# Fitting an antibody to a Vendettavirus helix-turn-helix protein

A glutamate sits on a strand of the Vendettavirus helix-turn-helix DNA binding protein, presenting a negative charge in a site that also includes a hydrophobic patch and several arginines. Our binder, an antibody Fv, has to suit all three kinds of surface. Every structure and binding outcome here is a computer prediction, and none comes from an experiment.

Target sequence: MLEIPRDVMRLVESNVITLSDLGVLVVLSAIADEAGRVVRSYRDLAVLCGYRKSDSVAERLRSLESAGLIEREGRTGFRGERFANMYQLTYEGAQSV

Starting design: VH: QVQLVQSGAEVKKPGSSVKVSCKASGGFFLFQYISWVRQAPGQGLEWMGRILPISGRTNYAQKFQGRVTITADKSTSTAYMELSSLRSEDTAVYYCARIYKFPHNEGVLETLDVWGQGTAVTVSS VL: DIQMTQSPSSLSASVGDRVTITCRASQSIGSELSWYQQKPGKAPKLLIYAASILQSGVPSRFSGSGSGTDFTLTITSLQPEDFATYYCQQSYSRPWTFGQGTKVEIK

Here is the predicted structure of the unmutated complex.
Amino acid sequence: MLEIPRDVMRLVESNVITLSDLGVLVVLSAIADEAGRVVRSYRDLAVLCGYRKSDSVAERLRSLESAGLIEREGRTGFRGERFANMYQLTYEGAQSV
Amino acid sequence: QVQLVQSGAEVKKPGSSVKVSCKASGGFFLFQYISWVRQAPGQGLEWMGRILPISGRTNYAQKFQGRVTITADKSTSTAYMELSSLRSEDTAVYYCARIYKFPHNEGVLETLDVWGQGTAVTVSS
Amino acid sequence: DIQMTQSPSSLSASVGDRVTITCRASQSIGSELSWYQQKPGKAPKLLIYAASILQSGVPSRFSGSGSGTDFTLTITSLQPEDFATYYCQQSYSRPWTFGQGTKVEIK
Repeated sequence: MLEIPRDVMRLVESNVITLSDLGVLVVLSAIADEAGRVVRSYRDLAVLCGYRKSDSVAERLRSLESAGLIEREGRTGFRGERFANMYQLTYEGAQSV
Repeated sequence: QVQLVQSGAEVKKPGSSVKVSCKASGGFFLFQYISWVRQAPGQGLEWMGRILPISGRTNYAQKFQGRVTITADKSTSTAYMELSSLRSEDTAVYYCARIYKFPHNEGVLETLDVWGQGTAVTVSS
Repeated sequence: DIQMTQSPSSLSASVGDRVTITCRASQSIGSELSWYQQKPGKAPKLLIYAASILQSGVPSRFSGSGSGTDFTLTITSLQPEDFATYYCQQSYSRPWTFGQGTKVEIK
């Protein structure tokens, strides 16, 4: 499980990301591989995060990406609903032991 | 509001290196991608690479791979671009610019919304 | 690399004119195109991003359109402060690339 830097809380305090966004980041850091990568579809992530609809998790992922906390690999467009996407956790400690 | 202030002009000899600084204020430096773009006299703009300060992760244009190093100092909110093995064709104004990332449709898009004032680097013998 | 080609390379226009600048990408870039204005001795200034979204503080006489490979910047009533060089730029694929520029001069 990767550690989330304390500096992320500054992004929550200033409303750059929400607590819901942070919750998804926690799930991503819990399931990331040793290289800090997560390979999951929106449907899978929705289940893992307790969302009923994949649209809600997709919105959270876009917020995290805009904030520089994750990167999505490749050009998936609308593929992420049914097909796995690869997300790279980009913050310090993303590859913690 | 984000401001980017760069170091002053430099004159360099061929074969040497230059290190340009870009100090950020008014934003979340650690989570803001900083890009470097250069412009040779009378020429267009050329993207060199970027850094995300919190992780130190970088991407470089292939043209500059091996000669450019982009770094960040978290304690001073300053990004640096170092270009080595300088040649006369490296004479240019070097800009830093913030990558603004935003949700658009189903993706996240990027643009360069805030620019430093530029640093003129002259390479001559 | 994705090549960005602007037309024209330069143009002369009078205050009040409608000016149209085009930008073509060598492959589809969706809407991942920005327009910048640059005056001599100054840094580029963002005008339009995502092909058509006006940056905050940019006058409404500027507009952008297009998607895929063909993009247009329009100035509907040219003002004295609009005489500058304009660049398009794609952010679809690294390395990010710029058009060669279009210089807009007073007639």

HC and LC mark the antibody's heavy and light chains, and residues without either prefix belong to the target. Numbering runs sequentially along each chain.

At the start, HC Y33 and HC R50 meet that glutamate, E71. HC F28 and HC F31 cover the patch around L11, while LC E32 forms a salt bridge with R75. Each round modifies the best design so far, called the reference, and is compared with it.

## Round 1

Problem: What does HC L30H/LC Y92D do?

Solution: It comes out far behind in the prediction, with no reliable pose. In the reference, HC L30 rests against D7, and LC Y92 holds R75 through packing and a backbone hydrogen bond. Aspartate complements arginine's charge but lacks tyrosine's broad ring, so lost packing at either position could be responsible.

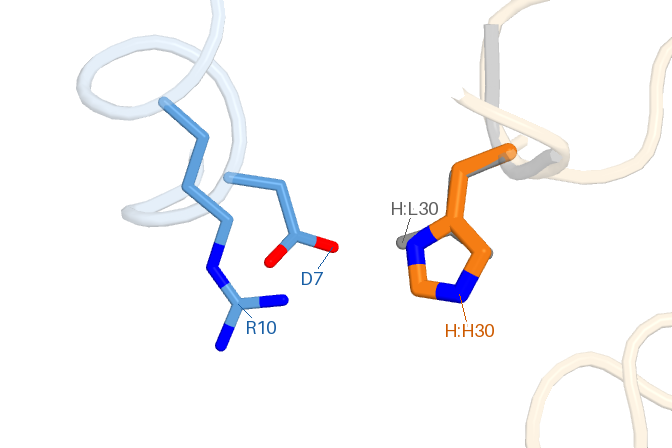
HC L30H beside target D7 and R10, with the old side chain gray, the new one orange and target residues blue. Throughout, dashed lines are the polar contacts of just the one model drawn; only those that persist from model to model count as bonds in the text.

## Round 2

Problem: How does HC I54V/S55H fare in CDR-H2?

Solution: The pair is expected to reduce affinity sharply. HC I54 lies against P5 and Y91, and HC S55 hydrogen-bonds to the T90 backbone. The variant cannot be placed with confidence, but valine may shrink the packing surface, and histidine may not reproduce serine's bond.

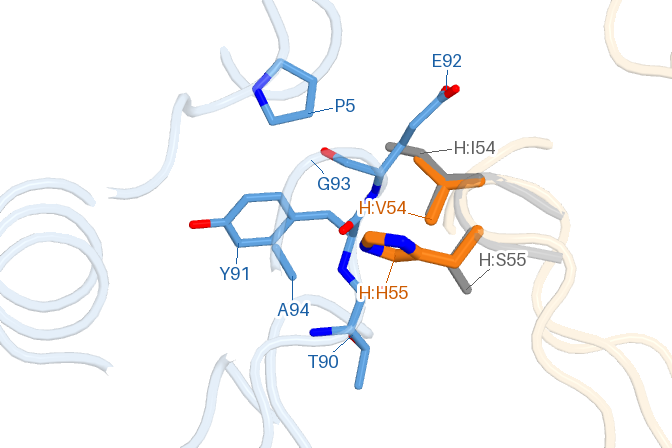
HC I54V/S55H overlaid on the reference pose, near target P5, T90 and Y91.

## Round 3

Problem: What follows from HC F31M/G107K?

Solution: The design falls far behind in the prediction, and its pose is uncertain. HC F31, in CDR-H1, nestles among D7, V8, L11 and L69, whereas HC G107, in CDR-H3, only grazes R62. Methionine gives up a flat ring and lysine brings positive charge near an arginine; either could hurt.

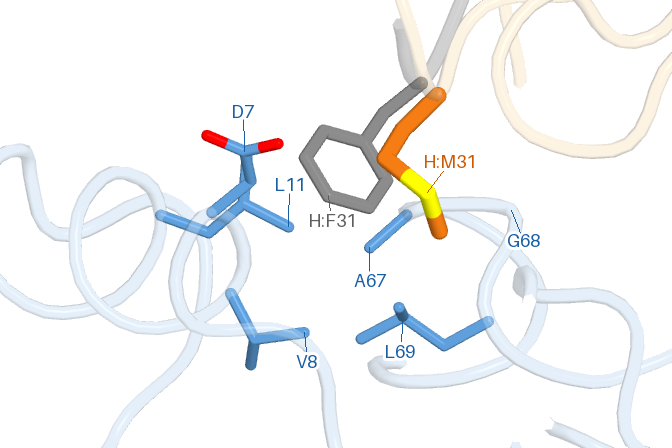
HC F31M overlaid on the reference pose, among target D7, V8, L11 and L69.

## Round 4

Problem: What happens when HC Y33D/LC Y92F replaces a tyrosine on each chain?

Solution: Expected affinity drops steeply, and no dependable pose emerges. HC Y33 hydrogen-bonds to E71, which an aspartate would probably repel. LC F92 keeps a ring that could lie against R75, so it looks like the milder change, though this round cannot separate them.

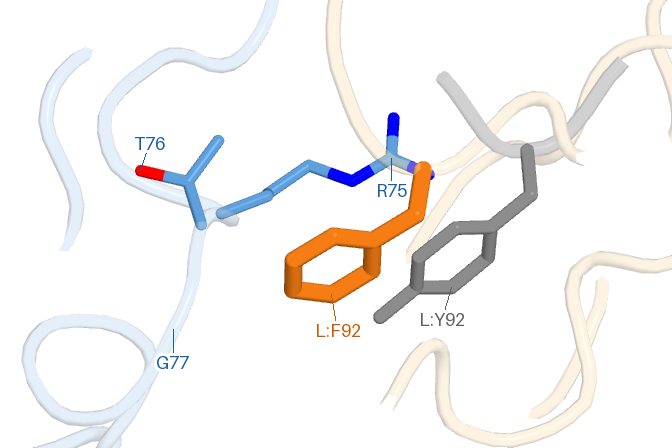
LC Y92F beside target R75, T76 and G77.

## Round 5

Problem: How does CDR-H2 respond to HC R50G/S55G?

Solution: This variant comes out well behind in the prediction, without a credible pose. Glycines remove the side chains behind HC R50's salt bridge to E71 and HC S55's hydrogen bond to T90. They may also loosen the loop.

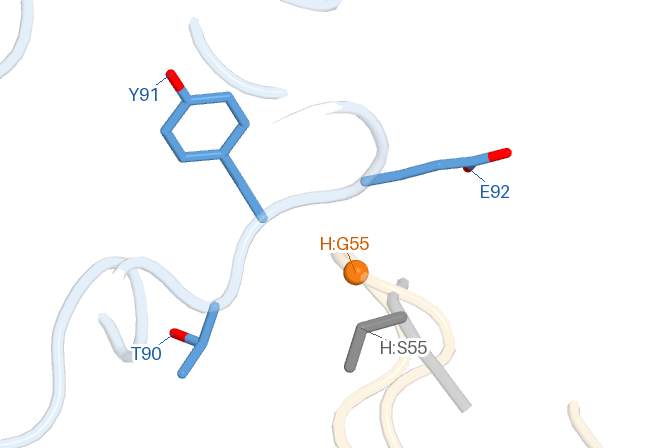
HC S55G near target T90, Y91 and E92.

## Round 6

Problem: What does HC F31N do on its own?

Solution: It is expected to reduce affinity greatly, and the pose is unresolved. Here the loss belongs to a single position. Small, polar asparagine probably cannot replace phenylalanine against the hydrocarbon side chains of V8, L11 and L69.

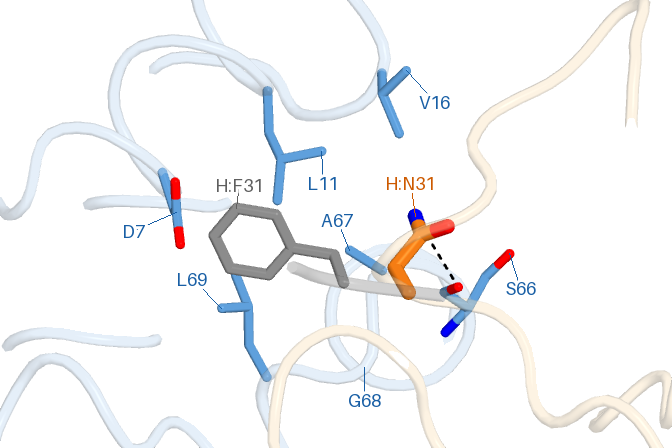
HC F31N with target D7, L11 and L69.

## Round 7

Problem: Where does HC E106W, in CDR-H3, leave the design?

Solution: It comes out ahead in the prediction and becomes the reference. The glutamate only skims R62 and R72, whereas tryptophan settles against G77 and F78 in a target loop. Its large ring plausibly supplies packing where the charge was doing little. Elsewhere, HC Y33 adds packing against E71, while HC R57 loses its packing against Q88.

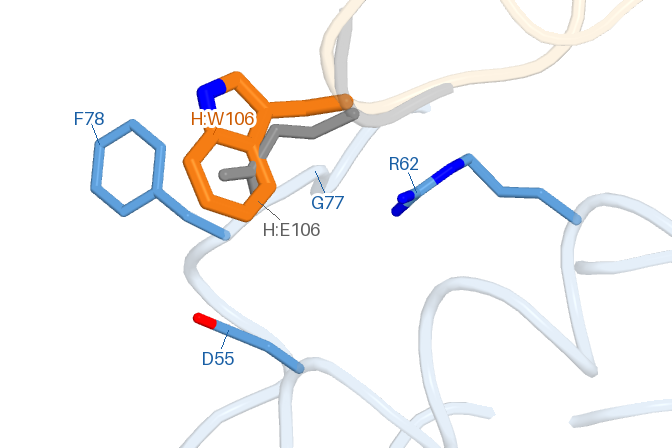
HC E106W with target R62, G77 and F78.

## Round 8

Problem: With HC W106 carried forward, what is the effect of HC F31H?

Solution: A large reduction in affinity is expected, with no trustworthy pose. In this reference, HC F31 touches D7, L11, G68 and L69. Histidine is aromatic but smaller and more polar, which suggests that a ring alone does not satisfy this patch.

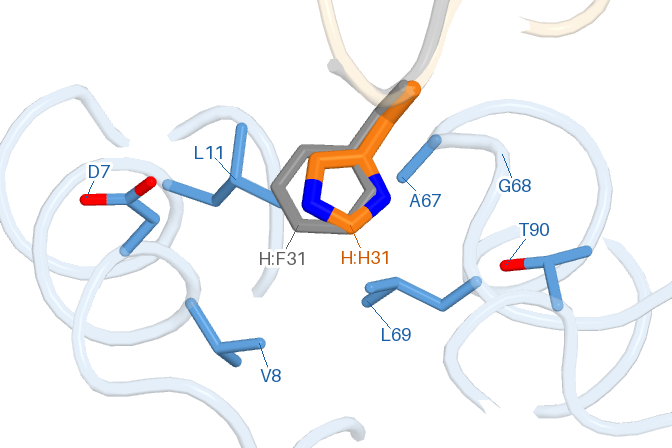
HC F31H overlaid on the reference pose, near target D7, L11, G68 and L69.

## Round 9

Problem: How does HC F28Y/V108L compare with the reference?

Solution: It lands far behind in the prediction, its placement uncertain. HC F28 lies across R10, L11, S14 and V16, and HC V108 fits against R62, E65 and S66 on a helix. An added hydroxyl or a longer branched side chain may disturb a close fit.

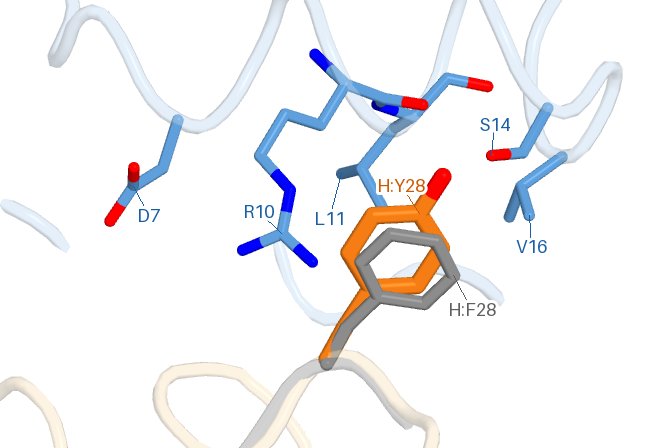
HC F28Y overlaid on the reference pose, beside target R10, L11, S14 and V16.

## Round 10

Problem: What comes of HC V108K/LC S91W?

Solution: The changes are expected to reduce affinity heavily, and they leave no convincing pose. Lysine puts a long, positive side chain where valine meets R62, inviting repulsion. LC S91 hardly reaches R75, and tryptophan there might crowd its neighbors.

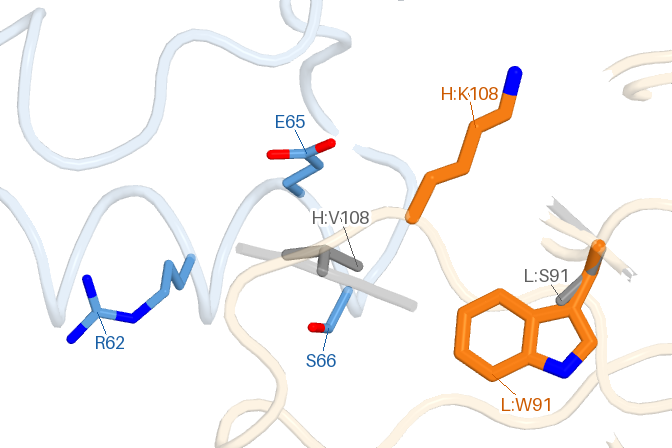
The HC V108K/LC S91W variant overlaid on the reference pose, with target R62, E65 and S66.

## Round 11

Problem: Which way does HC F31Q/F102Y move the design?

Solution: It drops far behind in the prediction and cannot be positioned reliably. HC F102 makes only glancing contact with S66. Glutamine at HC 31 is the likelier culprit, given the other polar replacements facing L11 and L69, but neither change is tested alone.

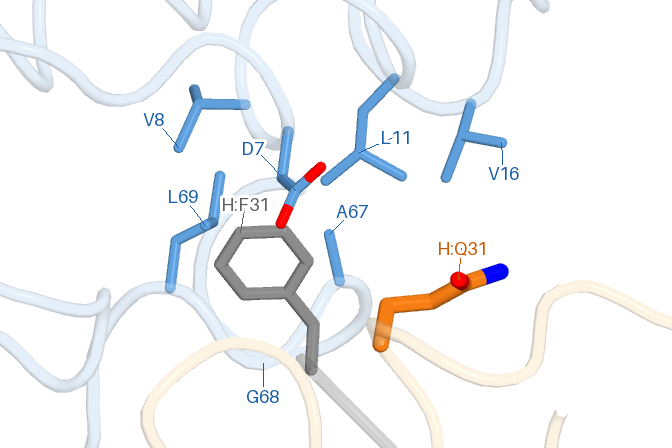
HC F31Q among target D7, L11, G68 and L69.

## Round 12

Problem: What is the result of HC F28H/K101R?

Solution: Predicted affinity is greatly reduced, and the pose is in doubt. Histidine offers less hydrophobic surface to L11 and V16 than HC F28 does, which could explain the loss. Arginine preserves the charge of HC K101, which leans on S66, and its own effect is hidden in the pair.

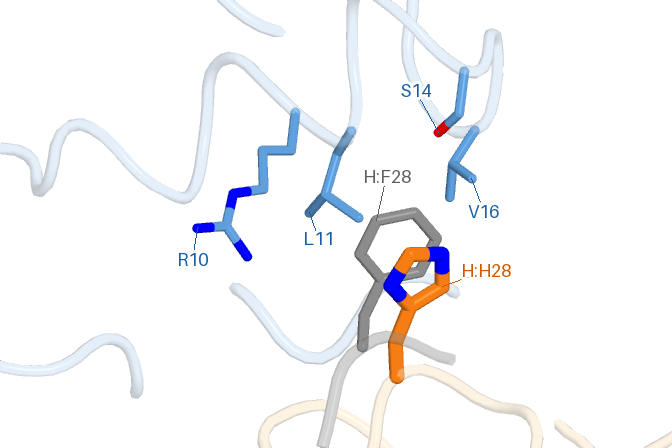
HC F28H beside target R10, L11, S14 and V16.

## Round 13

Problem: What difference does HC Y33F/G107A make?

Solution: The pair finishes far behind in the prediction, with no settled pose. Phenylalanine lacks the hydroxyl that HC Y33 offers to E71, so a lost hydrogen bond is a plausible cause. Alanine at HC 107, on the fringe of R62 and R72, may also contribute.

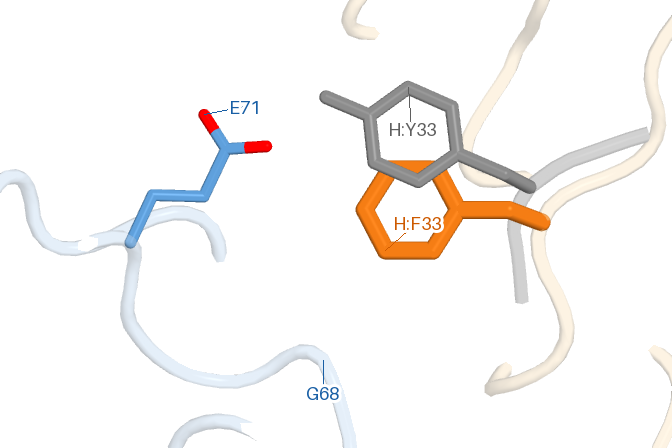
HC Y33F with target G68 and E71.

## Round 14

Problem: How does HC F31R/V108W perform?

Solution: It is expected to reduce affinity severely, and its geometry is unreliable. Arginine would bring charge to the patch around L11 and L69, while tryptophan may be too large for valine's place against R62, E65 and S66.

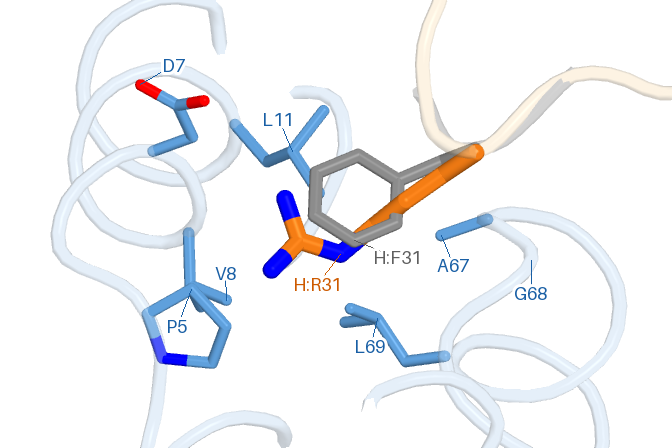
HC F31R overlaid on the reference pose, near target D7, L11 and L69.

## Round 15

Problem: What does the single change HC L52F bring?

Solution: The design comes out far behind in the prediction. HC L52, in CDR-H2, sits against T90, and the variant has no clear pose. Both side chains are hydrophobic, so the larger, rigid shape of phenylalanine is the probable difficulty.

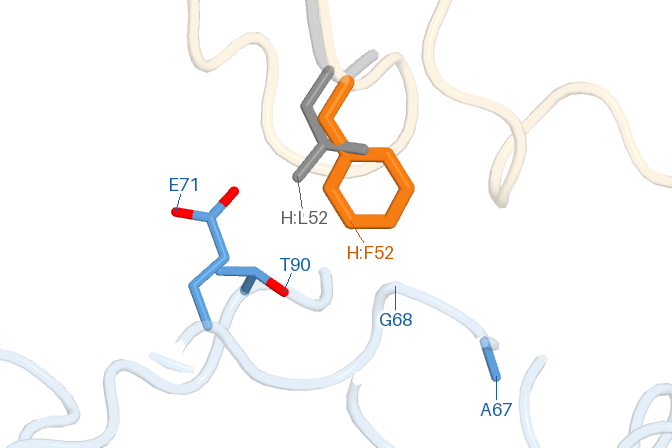
HC L52F near target G68, E71 and T90.

## Round 16

Problem: How does CDR-H3 respond to HC P103Q/G107E?

Solution: The pair is expected to enhance affinity, and both changes join the reference. HC P103 rests on S66, but its replacement lies against R62 and hydrogen-bonds to it, something proline's side chain cannot do. HC E107 turns glycine's marginal contact with R72 into a salt bridge. HC K101 also gains a salt bridge to E71. Better polar pairing probably explains the gain, though the credit cannot be divided.

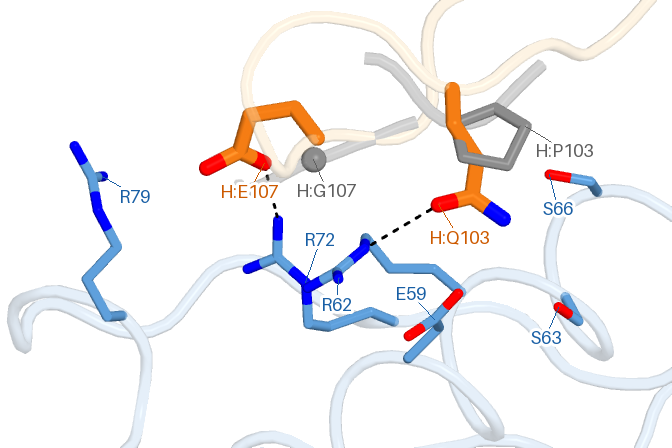
HC P103Q/G107E with target R62, S63, S66 and R72.

## Round 17

Problem: What does HC K101R/W106K do to this new reference?

Solution: It comes out ahead in the prediction, and both changes are kept. HC R101 retains the S66 packing and E71 salt bridge, and adds a hydrogen bond to the E65 backbone, consistent with arginine's broad, donor-rich tip. HC W106 by now only brushes R62, whereas lysine packs against it, presumably through its hydrocarbon stem.

Elsewhere, HC Q103 gains a hydrogen bond to S63, HC R57 gains one to Q88, and HC I54 trades P5 for T90. HC K101R also appears in round 12, which casts suspicion on HC F28H there, although the backgrounds differ.

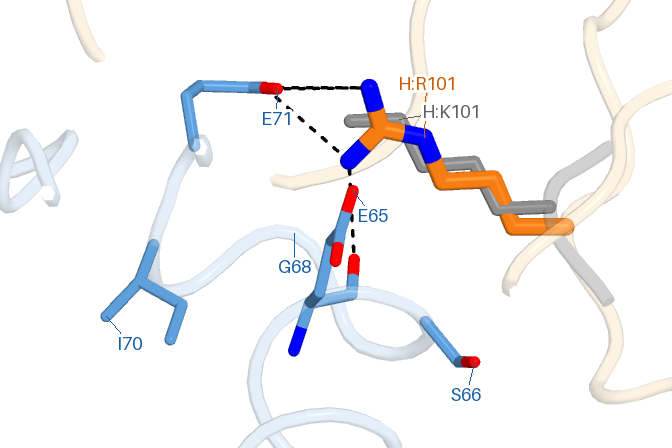
HC K101R with target E65, S66 and E71.

## Round 18

Problem: What happens with HC V108I?

Solution: It is expected to reduce affinity sharply, so valine stays. Isoleucine still meets R62, E65 and S66. HC R101 gains packing and a salt bridge with E65, while HC R57 loses its hydrogen bond to Q88. These contacts do not explain so large a drop.

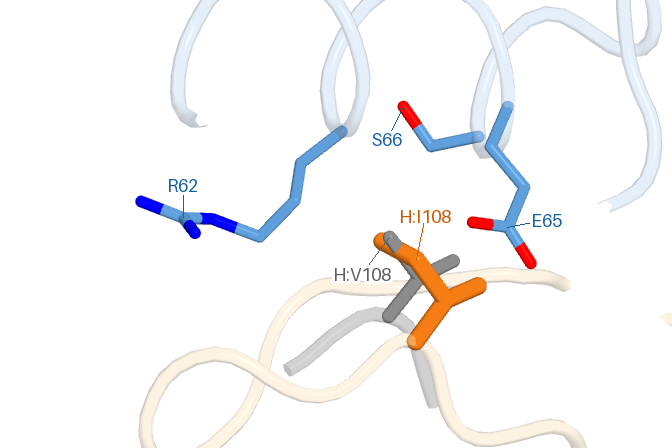
HC V108I against target R62, E65 and S66.

## The best design

The round 17 design is the best overall, far ahead of the start in the prediction. Its net changes, HC K101R/P103Q/E106K/G107E, all lie in CDR-H3.

Final sequence: VH: QVQLVQSGAEVKKPGSSVKVSCKASGGFFLFQYISWVRQAPGQGLEWMGRILPISGRTNYAQKFQGRVTITADKSTSTAYMELSSLRSEDTAVYYCARIYRFQHNKEVLETLDVWGQGTAVTVSS VL: DIQMTQSPSSLSASVGDRVTITCRASQSIGSELSWYQQKPGKAPKLLIYAASILQSGVPSRFSGSGSGTDFTLTITSLQPEDFATYYCQQSYSRPWTFGQGTKVEIK

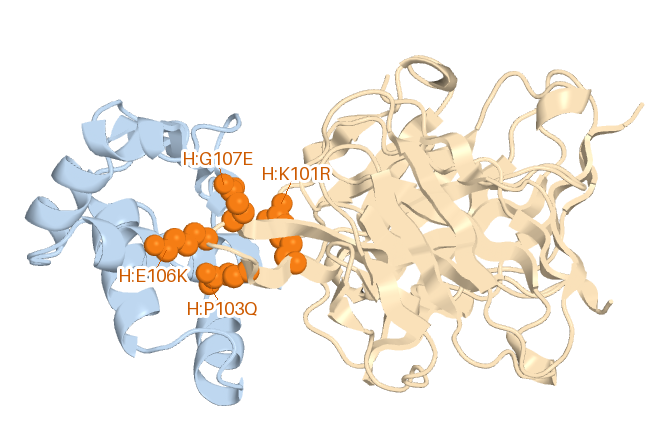
The final complex, with the target pale blue, the binder pale orange and side chains that differ from the start as orange spheres.

## What this target wants

The predictions favor phenylalanines at HC 28 and HC 31 over the patch around L11. The evidence is firmest at HC 31, where asparagine and histidine each cause a large predicted loss alone. They also favor leucine at HC 52 against T90 and valine at HC 108 against the R62 helix.

Around the target's charges, the favored design supplies polar partners: HC Y33 and HC R101 for E71, HC Q103 for R62 and S63, HC E107 for R72, and LC E32 with LC Y92 for R75. HC 106 accommodates tryptophan or, alongside the other CDR-H3 changes, lysine. Most of these choices are supported in combination rather than individually.

The predictions argue against putting polar side chains on the hydrophobic patch, removing the HC Y33 hydroxyl, or adding bulk at HC 52 or HC 108, even when the replacement looks chemically similar.